Q: A lone tryptophan sits in an arginine-rich site on a mycothiol-dependent enzyme of the maleylpyruvate isomerase family, from Actinomycetota.

The target is: MEAITQALREQHDELDAILAGLDGAGWAEPVPDCPGWSVTDVVLHLAQTDELVVSSLDAGFPAAAEKMLPGAIGETVDHTVDRLVEHERGASGPEVHARWRAASSAVRDVFAASDARRPMPWVVRDLPARTMATTRLSECWIHTHDVAAAAGVALVPGDRLRHIARLAVRTVPYAFARAGLAAPAGPVAAHLTAPDGGTWRIGDDGAATVVTGPAVEFCLIAARRLDPAASAVTATGPDADDVLRLVRTYA

The starting minibinder is: SSEDKKEAIKDILRMIIEIIYQLLFISAIDAGDDDDDDDDDDKDQKKIIEILQEILKLIKELIKKLQAS

Structure prediction before any mutation:
């Protein structure tokens, strides 16, 4: 728990620094990878979902979402999220920033007080606290890239990216299933160039399919923010093309 | 009406599909906890994913049949 909680704190600090530098035009900037959302909307979404992590501890996710907005739960998670954002749109960037700081701090406090296997209520079932923290890290990392791009801010990747790379490799069976494909023919591994120039080896050493290339680019491919064809990431093995096309770090 | 009932059934089936996608995601990312002392955990995860895929396939076929009728 301590390593993932520290990674989450670092990720929150990075986003906080970018948000602290925004003016009104920056807050209003549209986010192309989140159609229909401004930077303010993205940060509101992060605040709302962190609040839902905490409030779900009381009575579960459906009750927490209904308390935030009666009738919010839609046909898909994306519909639910859109309704929640639409309901609370209108607050200023600085107000949403303050709300997000409070929500992210509360979530970090919950994780810091939790054993790694603590069951935490979520959308369809409980998640272990370590798994929940990892998904919150990934969500914040993806949207930090969205905000940074809209604000024209360059990001410097760090060691915490390893948590997201591990998540991306783990999601491969989900990605295949969601696409209607049979499971991968064999295990999938990634041999990635770390931000410091070292090598991260993720997954089994004997894996039939191996992804190779810059860790940042692999994680952006998995976030659906980078086309594999425009990247230096390659793969070999029986599922190579499907892995790069389908990998995704979000549900 | 008969058409209203078909639409309600399709809406329920689409909600079940979303639940299955969430379960597939969680099943994939929850594997490989630090206590991986037993290969049986990996077997159970693969079996759960396969079962969920079969259910998903059947639900998608049912929606197609309701749309065609």
């Amino acid at each position: 728990m301590e390593a993932i909680t520290q990674a989450l704190r670092e990720q929150h600090d990075e986003l906080d620094a970018i948000l602290a530098g925004l003016d009104g035009a920056g807050w209003a900037e549209p986010v192309p990878d989140c159609p229909g959302w401004s930077v303010t909307d993205v940060v509101l979404h992060l605040a709302q979902t962190d609040e839902l992590v905490v409030s779900s501890l009381d009575a579960g996710f459906p009750a927490a979402a209904e308390k935030m907005l009666p009738g919010a739960i839609g046909e898909t998670v994306d519909h639910t999220v859109d309704r929640l954002v639409e309901h609370e749109r209108g607050a200023s960037g600085p107000e949403v920033h303050a709300r997000w700081r409070a929500a992210s701090s509360a979530v970090r406090d919950v994780f810091a007080a939790s054993d790694a296997r603590r069951p935490m209520p979520w959308v369809v079932r409980d998640l272990p606290a370590r798994t929940m923290a990892t998904t919150r890290l990934s969500e914040c990392w993806i949207h930090t890239h969205d905000v940074a791009a809209a604000a024209g801010v360059a990001l410097v990747p760090g060691d915490r990216l390893r948590h997201i790379a591990r998540l991306a490799v783990r999601t491969v069976p989900y990605a295949f299933a969601r696409a209607g494909l049979a499971a991968p023919a064999g295990p999938v591994a990634a041999h990635l160039t770390a931000p410091d120039g070292g090598t991260w080896r993720i997954g089994d050493d004997g894996a039939a399919t191996v992804v190779t290339g810059p860790a940042v680019e692999f994680c952006l491919i998995a976030a659906r923010r980078l086309d594999p064809a425009a990247s230096a990431v390659t793969a070999t093995g029986p599922d190579a093309d499907d892995v790069l096309r389908l990998v995704r770090t979000y549900a | 009406s008969s058409e209203d009932k078909k639409e309600a059934i399709k809406d329920i089936l689409r909600m079940i599909i979303e639940i299955i996608y969430q379960l597939l995601f969680i099943s994939a990312i929850d594997a490989g906890d630090d206590d991986d002392d037993d290969d049986d955990d990996d077997k159970d995860q693969k079996k759960i994913i396969e079962i969920l895929q079969e259910i998903l396939k059947l639900i998608k076929e049912l929606i197609k049949k309701l749309q065609a009728s």

How should I read what follows?

A: All structures and outcomes are computed, not measured. Swaps are in the binder, and their contact partners belong to the target. Each variant is compared with its parent, the best design so far.

Q: Binder Tyr21, in the first helix, rests against Arg178. Should tyrosine 21 to leucine be considered a gain-of-binding variant?

A: Yes, it gains predicted binding and becomes the parent. Leucine touches Ala177 as well as Arg178, and binder Glu18 forms a salt bridge with Arg178. The smaller side chain may fit this target helix more closely.

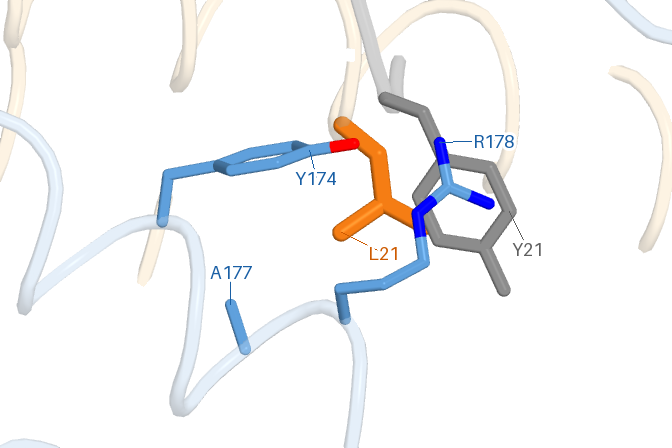
Tyrosine 21 to leucine near Tyr174, Ala177 and Arg178, with the old side chain gray, the new orange and target residues blue. Dashes in these pictures mark polar contacts in a single prediction; the text counts only contacts that most of the models share.

Q: Binder Gly32 grazes Arg170. What's the effect of glycine 32 to alanine?

A: Negative, as modelled. Alanine meets Leu167 and Arg170, and its backbone hydrogen-bonds to Arg166. These added contacts don't explain the loss.

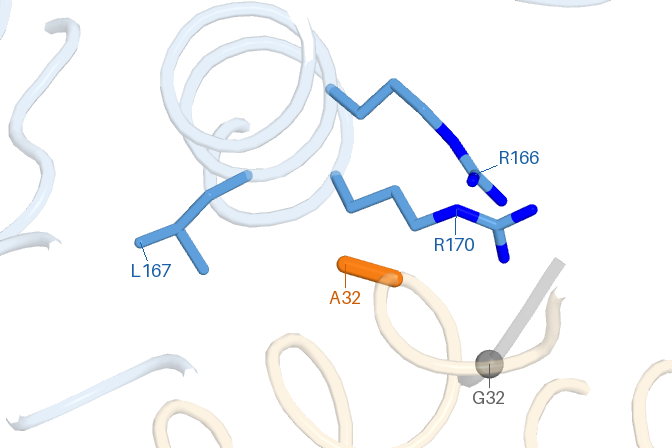
Glycine 32 to alanine near Arg166, Leu167 and Arg170, with the old binder overlaid on the new pose.

Q: Binder Ile29 contacts Leu127, Thr131 and Leu167; Asp30 engages Arg125, Pro128 and Thr131; Leu56 touches Ala177. Is isoleucine 29 to leucine, aspartate 30 to glutamine and leucine 56 to valine better, worse or the same?

A: Far worse, by prediction. Leucine leaves Leu127, valine scarcely reaches Ala177, and glutamine keeps only Pro128. Losing the salt bridge to Arg125 may matter, though no swap is isolated.

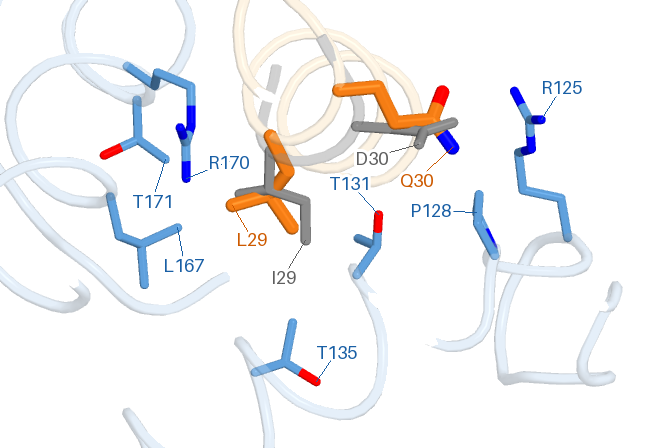
Isoleucine 29 to leucine and aspartate 30 to glutamine near Arg125, Pro128, Thr131 and Leu167.

Q: Binder Ser27 brushes Arg125, Ala28 brushes Arg170 and Thr171, and Asp33 brushes Arg170. Would serine 27 to threonine, alanine 28 to leucine and aspartate 33 to asparagine make a stronger or weaker candidate?

A: Stronger, the prediction suggests, and all three carry forward. Threonine stays marginal, leucine settles against Thr171, Pro173 and Tyr174, and asparagine meets Arg130 and hydrogen-bonds to Thr131. Both the nonpolar packing and the hydrogen bond could contribute.

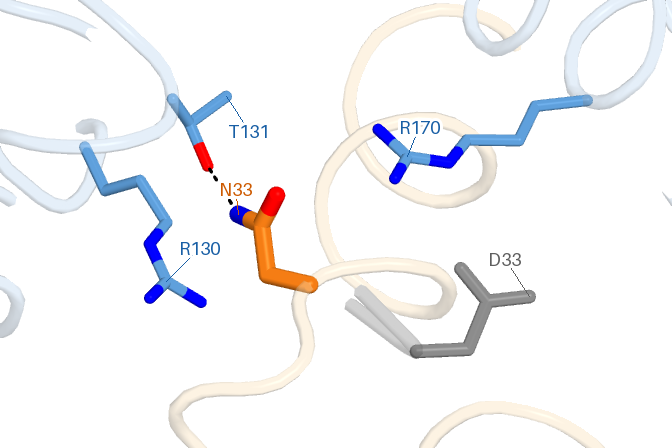
Aspartate 33 to asparagine near Arg130, Thr131 and Arg170.

Q: Binder Lys65, in the second helix, has no lasting target contact. In what direction, if any, would lysine 65 to glutamate move binding?

A: Predicted binding stays put, so the parent stands. Glutamate also finds no partner, probably lying too far away for its charge to matter.

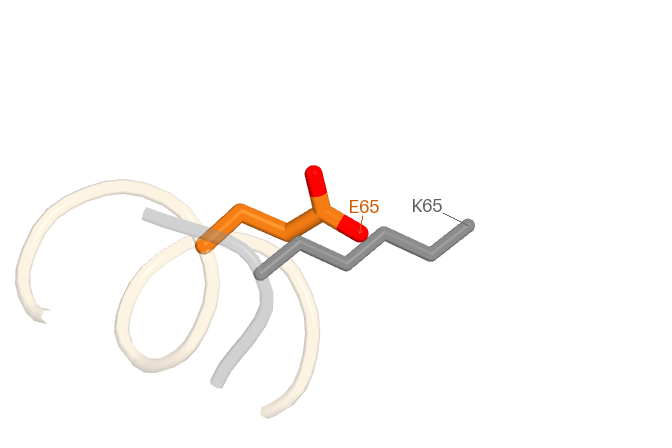
Lysine 65 to glutamate, with no target residue close enough to draw.

Q: Binder Asn33 engages Arg130 and Thr131, Asp36 has no steady partner, Gln53 skims Pro173 and Ala183, and Leu56 skims Ala177. What's the outcome of asparagine 33 to valine, aspartate 36 to phenylalanine, glutamine 53 to histidine and leucine 56 to methionine?

A: A large predicted reduction. Valine touches Thr134 instead, the others make only glancing contacts, and binder Asp35 loses its salt bridge to Arg130. Removing polar groups near the target's arginines may be costly.

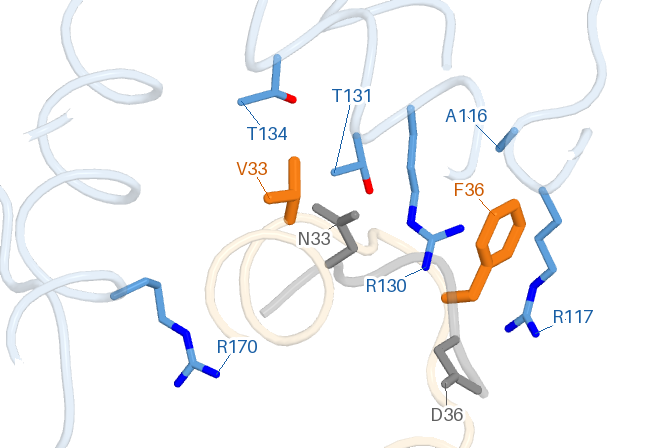
Asparagine 33 to valine and aspartate 36 to phenylalanine near Arg117, Arg130, Thr131 and Thr134.

Q: Binder Leu23 contacts Val124 and Arg125; Leu24, Tyr174; Leu28, Thr171, Pro173 and Tyr174; and Ile29, Thr131, Thr134, Leu167 and Thr171. Do leucine 23 to isoleucine, leucine 24 to phenylalanine, leucine 28 to threonine and isoleucine 29 to leucine gain binding?

A: No, predicted binding falls sharply, and the binder cannot be placed reliably. Reshaping so much of the nonpolar face may spoil the fit.

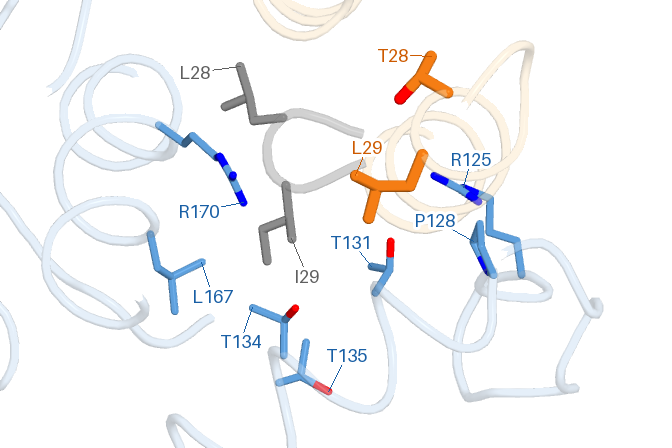
Isoleucine 29 to leucine and leucine 28 to threonine near Thr131, Thr134 and Leu167, overlaid on the parent's pose.

Q: Binder Glu18 pairs with Arg178 and Asp35 with Arg130, Gln53 skims Pro173 and Ala183, and Lys60 hydrogen-bonds to Ala177's backbone. What's the effect of glutamate 18 to aspartate, aspartate 35 to phenylalanine, glutamine 53 to lysine and lysine 60 to isoleucine?

A: Negative, by prediction. Phenylalanine still lies against Arg130 and position 53 stays marginal, but the salt bridges and hydrogen bond disappear. Their combined loss is a plausible cause.

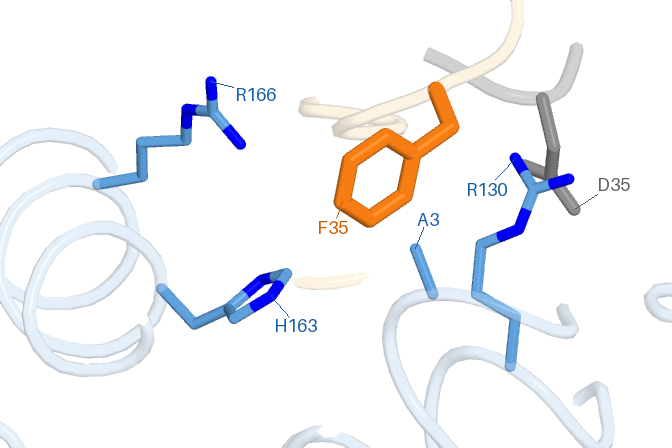
Aspartate 35 to phenylalanine near Arg130, His163 and Arg166, with the old binder overlaid on the new pose.

Q: Binder Ile29 sits against Thr131, Thr134, Leu167 and Thr171. Is isoleucine 29 to valine better, worse or the same?

A: About the same, as computed, so isoleucine stays. Valine gives up only Thr171 among those partners, perhaps because it keeps the same branching near the backbone. Binder Asp35 loses its salt bridge without evident cost.

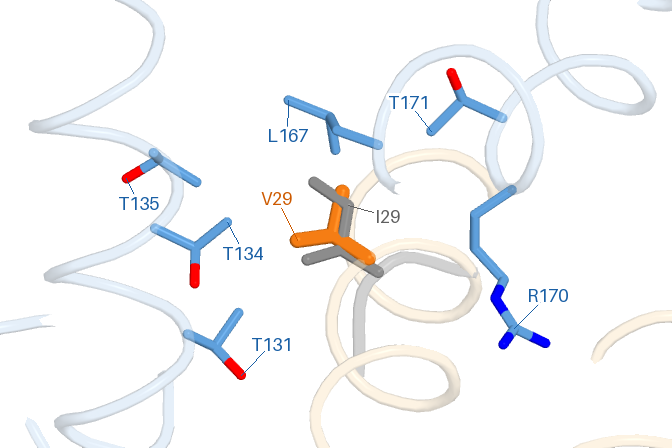
Isoleucine 29 to valine near Thr131, Thr134, Leu167 and Thr171.

Q: Binder Gln22 touches Val124, Ile26 touches Arg125 and Leu127, and Gly32 grazes Arg170. Would glutamine 22 to leucine, isoleucine 26 to tryptophan and glycine 32 to aspartate be stronger or weaker?

A: Neither; the prediction seems equivalent, and the parent remains. Leucine adds Val77, tryptophan adds Trp122 and Thr135, and aspartate pairs with Arg130, which binder Asn33 leaves. Gains and costs may cancel.

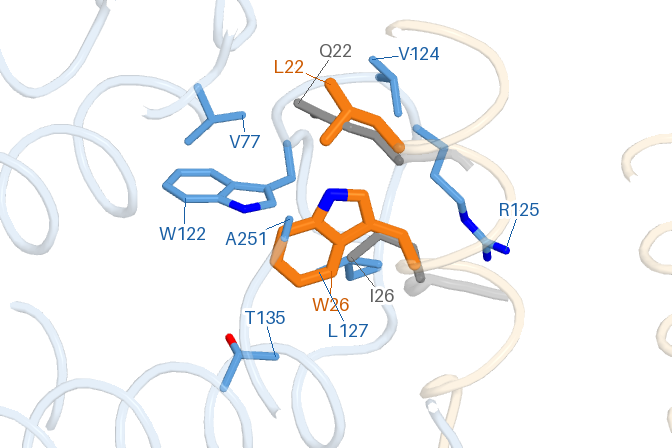
Isoleucine 26 to tryptophan and glutamine 22 to leucine near Val77, Trp122, Val124 and Leu127.

Q: Binder Leu21 contacts Tyr174, Ala177 and Arg178; Thr27 brushes Arg125; Leu28 covers Thr171, Pro173 and Tyr174. Which way would leucine 21 to methionine, threonine 27 to aspartate and leucine 28 to glycine move binding?

A: Steeply downward in the prediction, with no dependable bound structure. Glycine removes a packing side chain and may loosen the helix, though the other swaps could share responsibility.

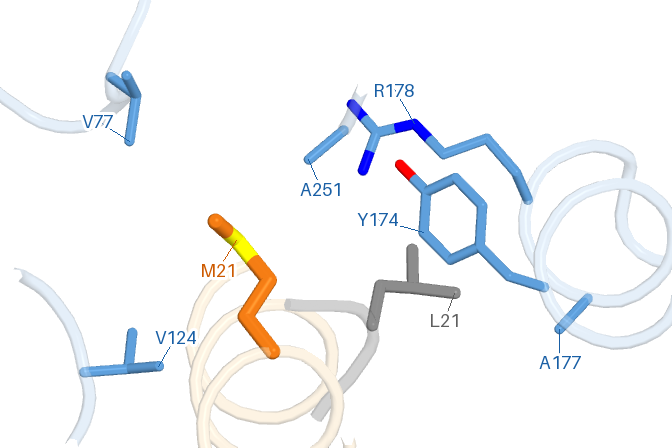
Leucine 21 to methionine near Tyr174, Ala177 and Arg178, overlaid on the parent's pose.

Q: Binder Glu18 forms a salt bridge with Arg178. What's the outcome of glutamate 18 to asparagine?

A: No meaningful predicted shift, so glutamate stays. Asparagine only grazes Glu75 and Thr76, while binder Asp34 pairs with Arg117. The bridge to Arg178 appears dispensable.

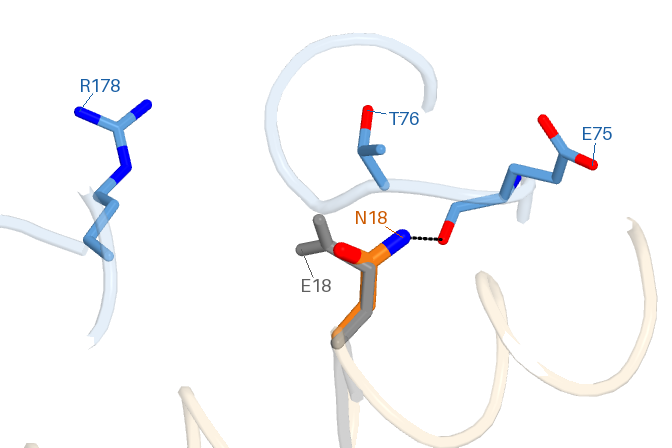
Glutamate 18 to asparagine near Glu75, Thr76 and Arg178.

Q: Binder Glu18, Asp30 and Asp35 pair with Arg178, Arg125 and Arg130 respectively, and Leu24 touches Tyr174. Do glutamate 18 to aspartate, leucine 24 to phenylalanine, aspartate 30 to histidine and aspartate 35 to glutamate gain binding?

A: No, they lose much predicted binding, and the placement becomes uncertain. Histidine removes the negative charge facing Arg125, and phenylalanine may crowd Tyr174; neither is tested alone.

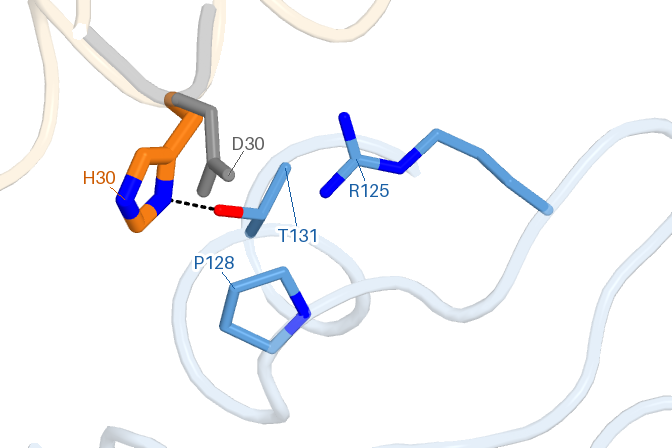
Aspartate 30 to histidine near Arg125, Pro128 and Thr131.

Q: Binder Leu23 touches Val124 and Arg125; Ile26, Arg125 and Leu127; Asp30, Arg125, Pro128 and Thr131; and Lys60, Ala177's backbone. What's the effect of leucine 23 to asparagine, isoleucine 26 to phenylalanine, aspartate 30 to glutamate and lysine 60 to arginine?

A: Positive, as modelled, giving a new parent. Asparagine hydrogen-bonds to Arg125, phenylalanine nestles against Trp122, Leu127 and Thr135, glutamate keeps the salt bridge, and arginine keeps the backbone bond. Aromatic packing and polar partners for Arg125 may work together.

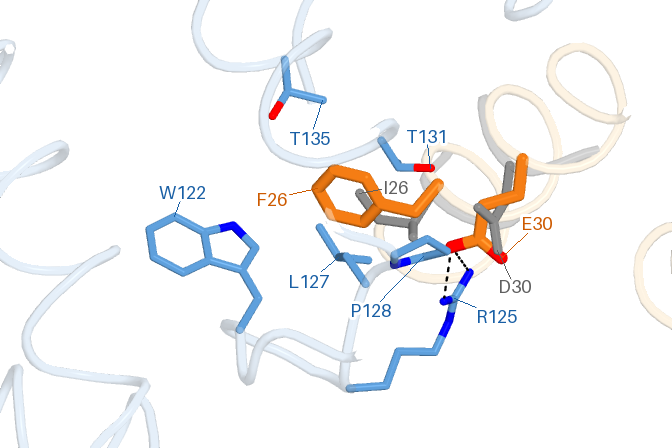
Isoleucine 26 to phenylalanine and aspartate 30 to glutamate near Trp122, Arg125, Leu127 and Thr131.

Q: Binder Leu28 covers Thr171, Pro173 and Tyr174; Ile29 contacts Thr131, Leu167 and Thr171; Arg60 bonds to Ala177. Is leucine 28 to glutamine, isoleucine 29 to tryptophan and arginine 60 to valine better, worse or the same?

A: Predicted to be much worse. Glutamine leaves Tyr174, valine loses contact, and tryptophan spreads toward Arg166 and Arg170. Binder Asn23 and Thr27 lose their hydrogen bonds to Arg125, so the bulky ring may be displacing the helix.

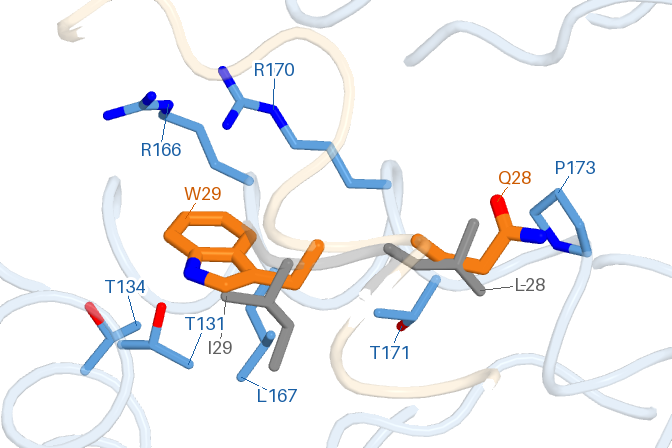
Isoleucine 29 to tryptophan and leucine 28 to glutamine near Arg166, Leu167, Arg170 and Pro173.

Q: Which design is best overall?

A: The parent carrying Leu21, Asn23, Phe26, Thr27, Leu28, Glu30, Asn33 and Arg60. It is predicted to bind far better than the start, with a confidently modelled interface.

Its sequence is: SSEDKKEAIKDILRMIIEIILQNLFFTLIEAGNDDDDDDDDDKDQKKIIEILQEILKLIRELIKKLQAS

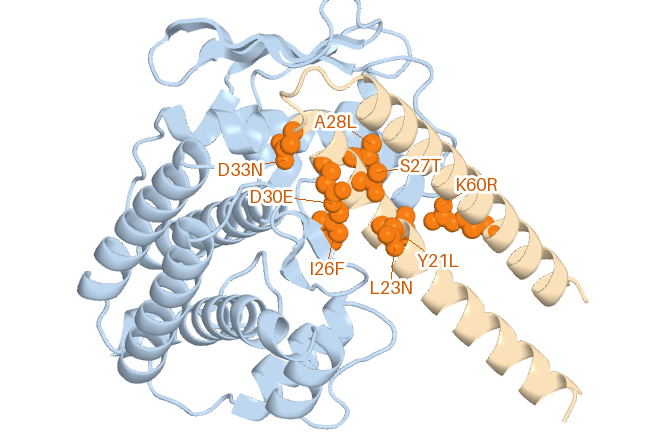
The final complex, with the target pale blue, the binder pale orange and side chains differing from the start as orange spheres.

Q: What does this target want from a binder?

A: The predictions favor a nonpolar face on the first helix. Binder leucines 21, 24 and 28 surround Tyr174, joined by Phe25, which is never varied. Phe26 lies against Trp122, and isoleucine or valine at 29 meets Leu167.

Around that face, they favor polar partners: Asn23, Thr27 and an acid at 30 for Arg125, Asn33 near Arg130 and Arg170, and lysine or arginine at 60 for Ala177's backbone. Binder positions 18 and 65 seem more forgiving.

They disfavor alanine at 32 and, on evidence from combined swaps only, phenylalanine at 24, leucine or tryptophan at 29, small or polar residues at 28, and losing the acid at 30.